Editing a nanobody against a TonB C-terminal domain protein

The surface this nanobody covers is part helix and part strand. The helical side presents an aspartate among small, polar and nonpolar side chains, while the neighbouring strand offers backbone groups for hydrogen bonding. It belongs to a TonB C-terminal domain-containing protein from Chondromyces crocatus. All structures and changes in binding described here are computed, not measured.

Target sequence: MTGDVPKIDQKLAKLTDKIATCIADHGGLSAKSATLKLQFLVRTTGRAESVEIASKKSISDEAAQCVRTLLKGRSVGTPSDDPTGVTLTITLKPR

Starting nanobody: QVQLVESGGGLVRTGGSLRLSCAASGSISFDDIYKWYRQAPGLQREWIATIYGLDITLYASSVEGRFTGSRENEETVYLYLNNLEPEDTAVYYCEVVLIVSGQSYWGQGTQVTVSS

Predicted starting complex, target first:
């Protein structure tokens, strides 16, 4: 991450149930943990743009795309610079 | 009232590993949010990771791939620190945010020192 989006974890708290639904709707998790790494840009609008899946482990393509779609255009906070590149790493475990 | 106690810090060589623990006392629910931070001398406190319930953890890019957060139950979270470098030297803090009230509680921190 070349810049900073200070409140990103607070902004993403609203999406955690939707992320879990993405997993449940697309085969769930068969592994003890899964990792999803996303990259995107944040401009002065504070929205996630150009959201791409950088890598994934133990998660289906469909579930990863579901999460990517949740992030597209989402308000993630005010960036320190315009643009700010963000790498977001999420670890997921079965409930 | 919630009290948090961090533990597991210590002195370790570059490349080493540590497991930090955060133990909460008081009423904590599954939905409450734990966070890990660190603060090196003379620097601002840095957010490291946020653990949402038992199933989702978010990491700062500075520690991605090297640190792993986990939550064992309502009262206990861990932070596994791997491939440690001198730049990781800091006091590590645990915070819990109660979802119902929005109220936040902090531990007093545990020192991690990484020698060359």
């Amino acid at each position: 991450m070349t810049g900073d989006v200070p409140k990103i974890d607070q902004k993403l708290a609203k999406l955690t149930d939707k992320i879990a639904t993405c997993i449940a709707d697309h085969g769930g998790l068969s592994a003890k943990s899964a990792t999803l790494k996303l990259q995107f840009l944040v401009r002065t609008t504070g929205r996630a743009e150009s959201v791409e899946i950088a890598s994934k482990k133990s998660i289906s393509d469909e579930a990863a795309q579901c999460v990517r779609t949740l992030l597209k255009g989402r308000s993630v906070g005010t960036p320190s610079d315009d643009p700010t590149g963000v790498t977001l790493t999420i670890t997921l475990k079965p409930r | 009232q919630v009290q948090l106690v961090e533990s597991g810090g210590g002195l370790v060589r570059t490349g080493g590993s540590l497991r930090l623990s955060c133990a909460a006392s008081g009423s904590i629910s599954f939905d409450d949010i734990y966070k890990w931070y660190r603060q090196a001398p003379g620097l601002q406190r840095e957010w490291i990771a946020t653990i949402y319930g038992l199933d989702i953890t978010l990491y700062a890019s500075s520690v991605e791939g090297r640190f792993t957060g986990s939550r064992e139950n309502e009262e206990t979270v861990y932070l596994y620190l791997n491939n440690l470098e001198p730049e990781d030297t800091a006091v590590y803090y645990c915070e819990v945010v109660l979802i119902v009230s929005g109220q936040s509680y902090w531990g007093q921190g545990t020192q991690v020192t990484v020698s060359s």

At the start, the binder's CDR2 loop supplies most of the interface. Its Asp55, Thr57 and Tyr59 pair backbone to backbone with target Lys93, Thr91 and Thr89, and its Ile56 lies between helix and strand. Binder Lys35, Trp47, Thr50, Tyr52 and Leu58 surround target Asp9. Each candidate is made from the best design so far, the incumbent, and compared with it.

Could leucine in place of Ile33 in CDR1, together with tyrosine in place of Leu54 in CDR2, cost the binder some of its grip?

Prediction: No, the modelled grip tightens, and both edits are kept. Ile33 has no lasting contact with the target, whereas Leu33 brushes target Ala13. Position 54 only grazes target Lys93 with either side chain. Such light contacts explain little, and this candidate cannot separate the two edits.

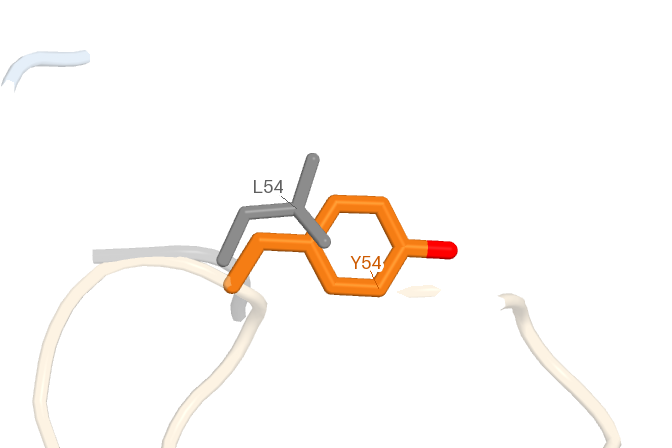
Tyrosine in place of Leu54, with the old side chain gray and the new one orange; target residues, blue in close-ups, are too distant to appear here. Each close-up shows one of several predicted models, with close polar atoms joined by dashes; the text follows the consensus of the predictions, so the two can differ.

Is glycine in place of Lys35, in CDR1, an improvement or a regression in binding?

Prediction: An improvement, and Gly35 joins the incumbent. The lysine's salt bridge to target Asp9 disappears, and glycine makes no steady contact of its own. However, binder Leu33 now rests against target Gln10 and Ala13, and binder Trp47 against target Leu88. Removing the long side chain may let its neighbours settle closer.

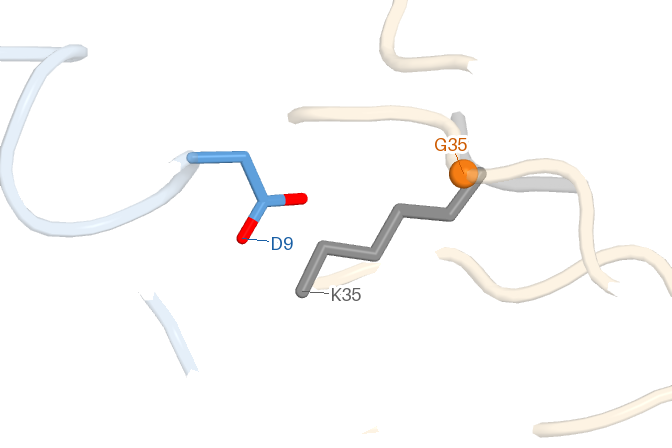
Glycine in place of Lys35, shown with target Asp9.

True or false: asparagine in place of Tyr52 and phenylalanine in place of Ile56, both in CDR2, change binding very little.

Prediction: False; computed binding deteriorates sharply. In the incumbent, Tyr52 covers target Asp9, Ala13 and Thr16 and hydrogen-bonds to the Asp9 backbone, while Ile56 meets target Thr16, Ile19 and Leu92. The candidate has no reliable bound arrangement. Losing one ring, crowding in another, or both could be responsible.

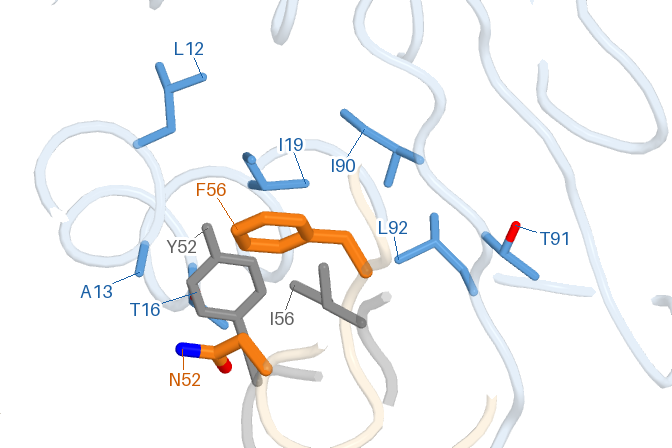
Asparagine in place of Tyr52 and phenylalanine in place of Ile56, with target residues including Ala13, Thr16, Ile19 and Leu92.

Could asparagine in place of Thr50 and tyrosine in place of Ile56 loosen CDR2's hold on the target?

Prediction: Yes, the expected hold is far weaker, and the incumbent stands. Thr50 normally hydrogen-bonds to target Asp9. Asparagine can form such bonds too, but with different geometry, and tyrosine may be too bulky for the Ile56 site. With the candidate's placement uncertain, neither edit can be singled out.

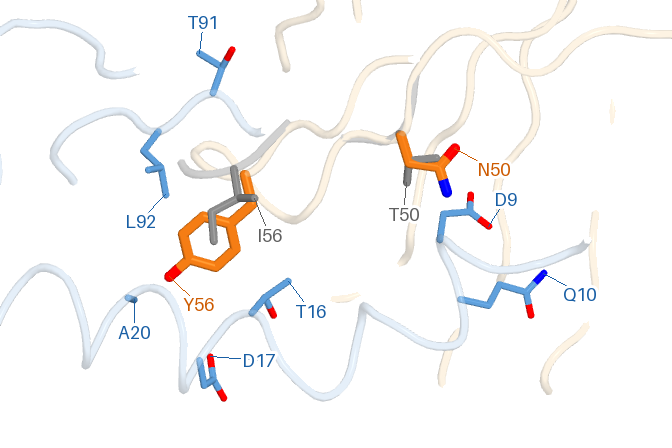
Asparagine in place of Thr50 and tyrosine in place of Ile56, overlaid on the earlier pose near target Asp9, Thr16 and Leu92.

Do aspartate in place of Tyr54 and valine in place of Thr57, both in CDR2, amount to an improvement or a regression?

Prediction: A large regression, so neither is kept. Tyr54 only skims target Lys93, and Thr57 bonds to target Thr91 through backbone atoms that valine also has. Those contacts do not explain the loss, and the candidate yields no trustworthy complex to inspect.

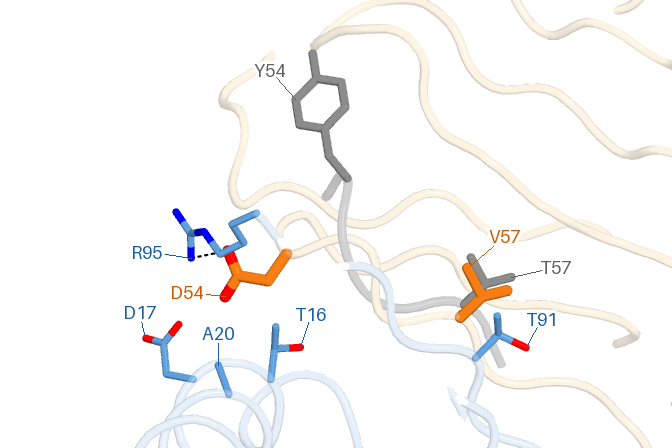
Aspartate in place of Tyr54 and valine in place of Thr57, with target Thr16, Asp17, Ala20, Thr91 and Arg95.

True or false: alanine in place of Thr57 and histidine in place of Leu58, in CDR2, leave binding much as it is.

Prediction: False; modelled binding is far worse, and the pair is dropped. The binder shifts, and the backbone at position 57 bonds to target Thr89 instead of Thr91. His58 keeps leucine's contact with target Leu88 but not with Asp9. Elsewhere, binder Leu33 loses target Gln10, while binder Tyr54 gains target Thr16. The slipped strand pairing is a plausible cause, though either edit might trigger it.

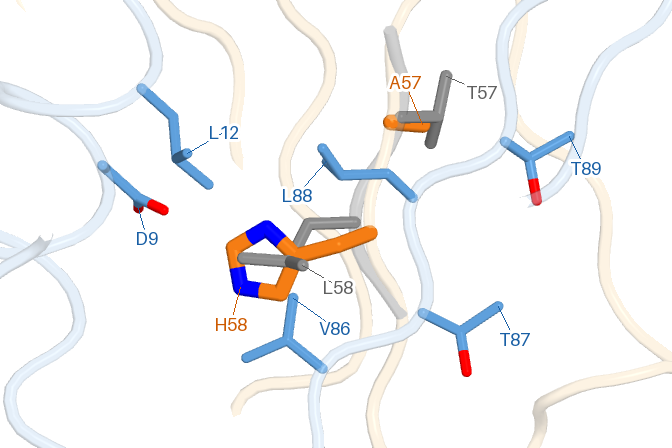
Alanine in place of Thr57 and histidine in place of Leu58, with the old binder overlaid on the new pose near target Asp9, Leu88 and Thr89.

Could phenylalanine in place of Val97, in CDR3, weaken the binder's grip?

Prediction: No, the computed grip strengthens, and Phe97 is carried forward. Both residues lie against Gln10 on the target helix. The partner is unchanged, but an aromatic ring probably gives the glutamine a broader surface to rest on.

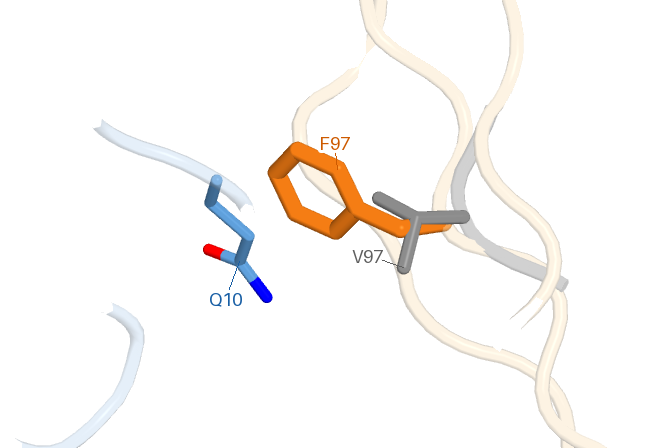
Phenylalanine in place of Val97, beside target Gln10.

Is isoleucine in place of Leu33, restoring the original CDR1 residue, an improvement or a regression?

Prediction: A regression, so Leu33 stays. Leucine sits against target Gln10 and Ala13, whereas isoleucine only just reaches Ala13. The two are isomers, which points to shape: leucine branches farther from the backbone and seems to put its bulk nearer the helix.

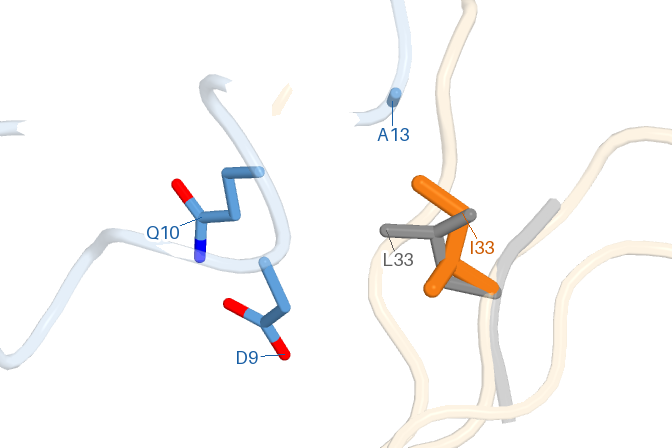
Isoleucine in place of Leu33, with target Asp9, Gln10 and Ala13.

True or false: histidine in place of Ile56, in CDR2, makes little difference to binding.

Prediction: False; expected binding falls steeply, and no convincing complex emerges. Ile56, which is retained, nestles among target Thr16, Ile19 and Leu92. A flat, polar ring is probably a poor match for this largely nonpolar patch, and here no second edit shares the blame.

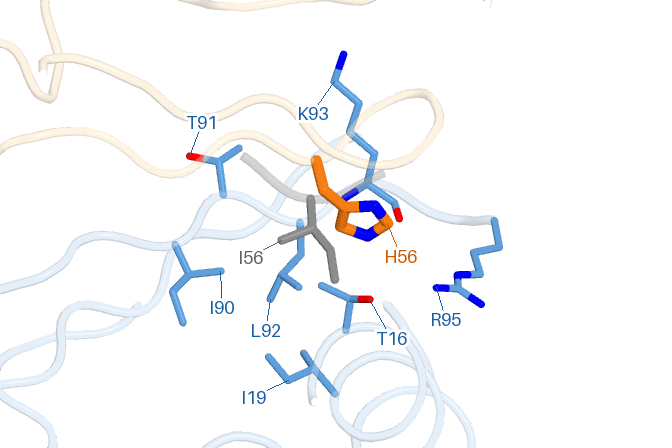
Histidine in place of Ile56, overlaid on the earlier pose near target Thr16, Ile19, Ile90 and Leu92.

Could alanine in place of Phe97 cost CDR3 some of its hold?

Prediction: Yes, the modelled hold loosens greatly, and Phe97 remains. Alanine still touches target Gln10, but offers only a methyl group. The extent of the contact appears to matter more than its mere presence.

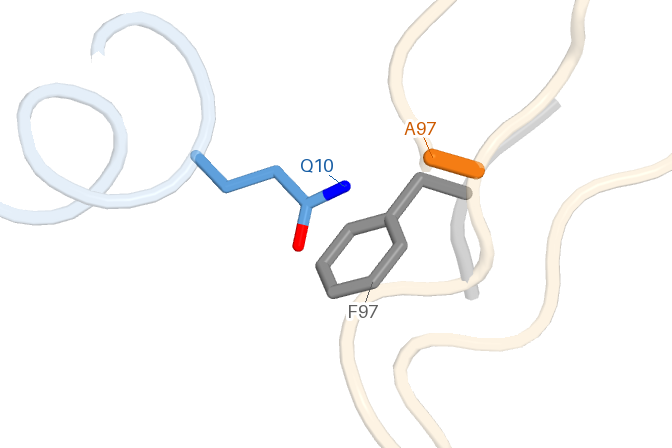
Alanine in place of Phe97, beside target Gln10.

For binding, is tyrosine in place of Phe97 a step forward or back from the incumbent?

Prediction: A long step back, and the edit is discarded. Tyrosine adds just a hydroxyl to the ring that meets target Gln10, yet the binder can no longer be placed with confidence. The hydroxyl may lack room or a hydrogen-bond partner, though the contacts cannot settle this.

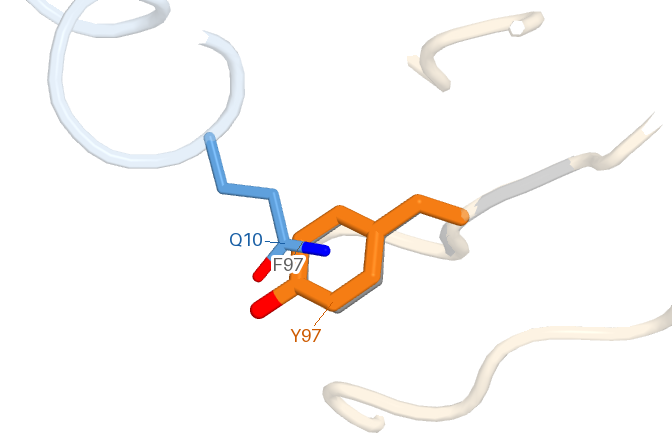
Tyrosine in place of Phe97, overlaid on the earlier pose beside target Gln10.

True or false: alanine in place of Tyr52, in CDR2, hardly affects binding.

Prediction: False; computed binding worsens greatly, with no dependable pose, so Tyr52 is kept. Alanine lacks both the ring that spans target Asp9, Ala13 and Thr16 and the hydroxyl that can bond to the Asp9 backbone. Losing these may also have hurt the earlier asparagine candidate.

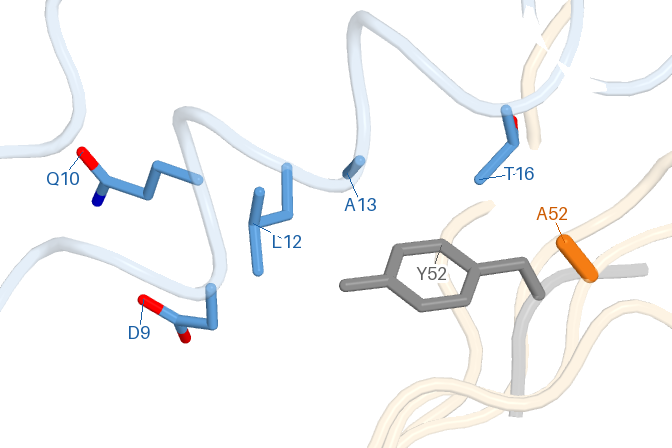
Alanine in place of Tyr52, with target Asp9, Gln10, Leu12, Ala13 and Thr16.

Could lysine in place of Thr50, in CDR2, reduce the binder's grip?

Prediction: Yes, the expected grip is much weaker, and Thr50 stays. Threonine fits against target Asp9 and hydrogen-bonds to it. Lysine could in principle form a salt bridge, but no well-defined complex results. As with position 35, there may be too little room for a long side chain.

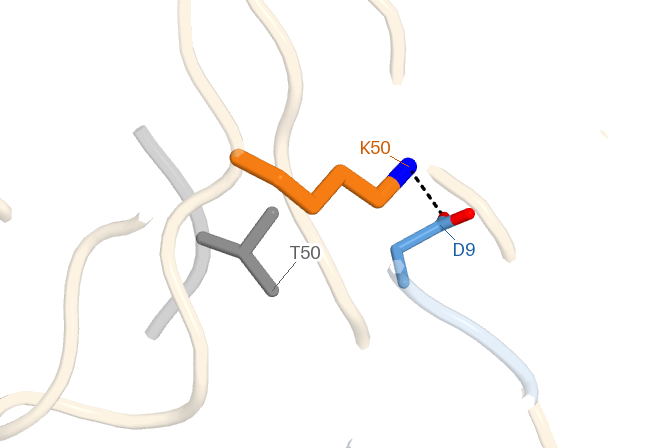
Lysine in place of Thr50, beside target Asp9.

Is histidine in place of Leu58 in CDR2, combined with methionine in place of Ile99 in CDR3, an improvement or a regression?

Prediction: An improvement, and both edits enter the incumbent. His58 preserves leucine's packing against target Leu88 and Ile90 and adds a hydrogen bond to target Asp9. Met99 lies against target Lys14, whereas Ile99 only brushes Ala13. Binder Tyr52 moves its hydrogen bond from the backbone of Asp9 to the side chain, and binder Glu95 no longer holds a like charge near that aspartate. Histidine is thus tolerated here, suggesting that its earlier poor showing involved Ala57 or the different background.

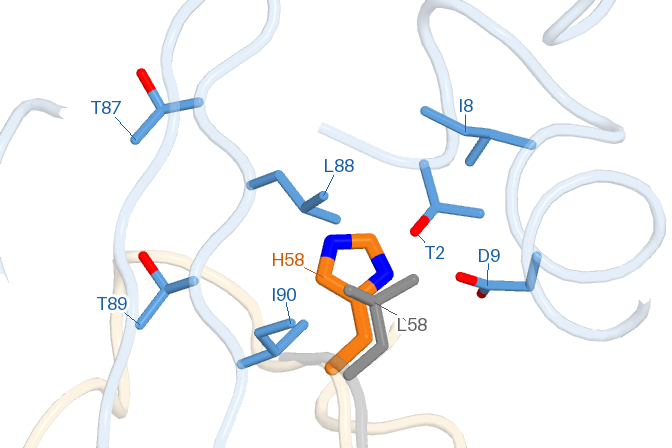
Histidine in place of Leu58, with target residues including Asp9, Leu88 and Ile90.

True or false: leucine in place of His58, with Met99 retained, changes binding very little.

Prediction: False; modelled binding deteriorates, and His58 is kept. Leucine touches target Asp9 and Leu88, but its side chain cannot hydrogen-bond, and binder Tyr52 returns to the Asp9 backbone. This reversal isolates a benefit of histidine, probably its part in the polar network around the aspartate.

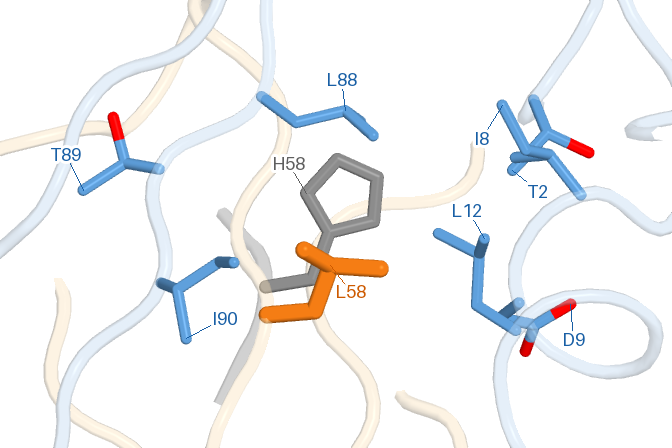
Leucine in place of His58, with target residues including Asp9, Leu12, Leu88 and Ile90.

Could valine in place of Ile56, in CDR2, cost the binder some of its grip?

Prediction: Yes, the computed grip loosens drastically, and the bound arrangement becomes uncertain. The incumbent's Ile56 reaches target Thr16, Ile19, Ile90 and Leu92. Valine is also nonpolar and branched, but one carbon smaller, so the site seems to demand a close fit as well as suitable chemistry.

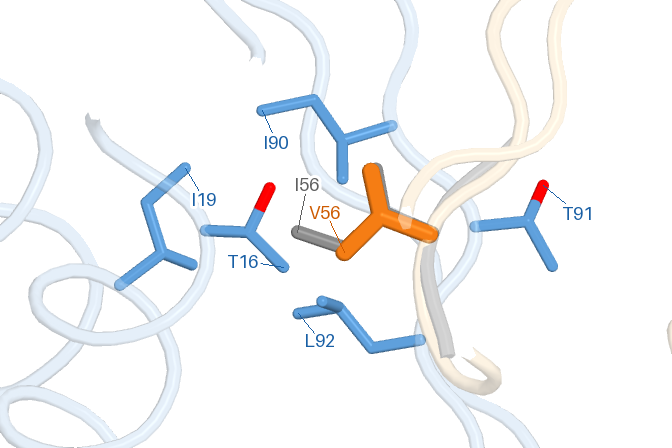
Valine in place of Ile56, with target Thr16, Ile19, Ile90, Thr91 and Leu92.

The best design overall carries Leu33, Gly35, Tyr54, His58, Phe97 and Met99. It is predicted to bind far better than the starting nanobody, and its interface is modelled with confidence.

Final nanobody: QVQLVESGGGLVRTGGSLRLSCAASGSISFDDLYGWYRQAPGLQREWIATIYGYDITHYASSVEGRFTGSRENEETVYLYLNNLEPEDTAVYYCEVFLMVSGQSYWGQGTQVTVSS

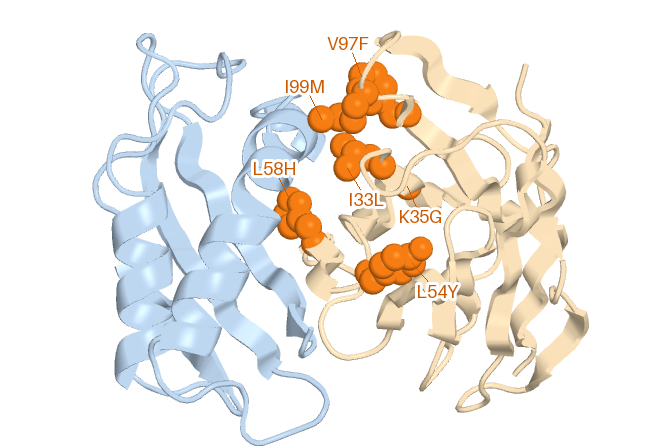
The final complex, with the target pale blue, the binder pale orange and side chains that differ from the start as orange spheres.

The predictions favor a binder that holds strand and helix together. Along the strand, binder Asp55, Thr57 and Tyr59 supply backbone pairing, flanked by salt bridges from binder Asp55 to target Arg95 and from binder Glu64 to target Lys37. Between strand and helix, binder position 56 does best with isoleucine. Around target Asp9, the favored partners are hydrogen-bonding side chains: a compact threonine at 50, a broad tyrosine at 52 and histidine at 58, with glycine preferred to lysine at 35. Against target Gln10, leucine at 33 and phenylalanine at 97 provide the preferred nonpolar surfaces. Binder Tyr54 and Met99 arrive only alongside other edits, so their own worth is unresolved.

The predictions argue against lysines at binder positions 35 and 50, smaller or ring-shaped replacements for Ile56, removing the ring of Tyr52 or Phe97, and adding a hydroxyl to Phe97. Thr57 also deserves caution, although it is only ever edited as part of a pair. On this surface, a close fit and well-placed hydrogen bonds are expected to serve better than simply aiming a positive charge at the target's aspartate.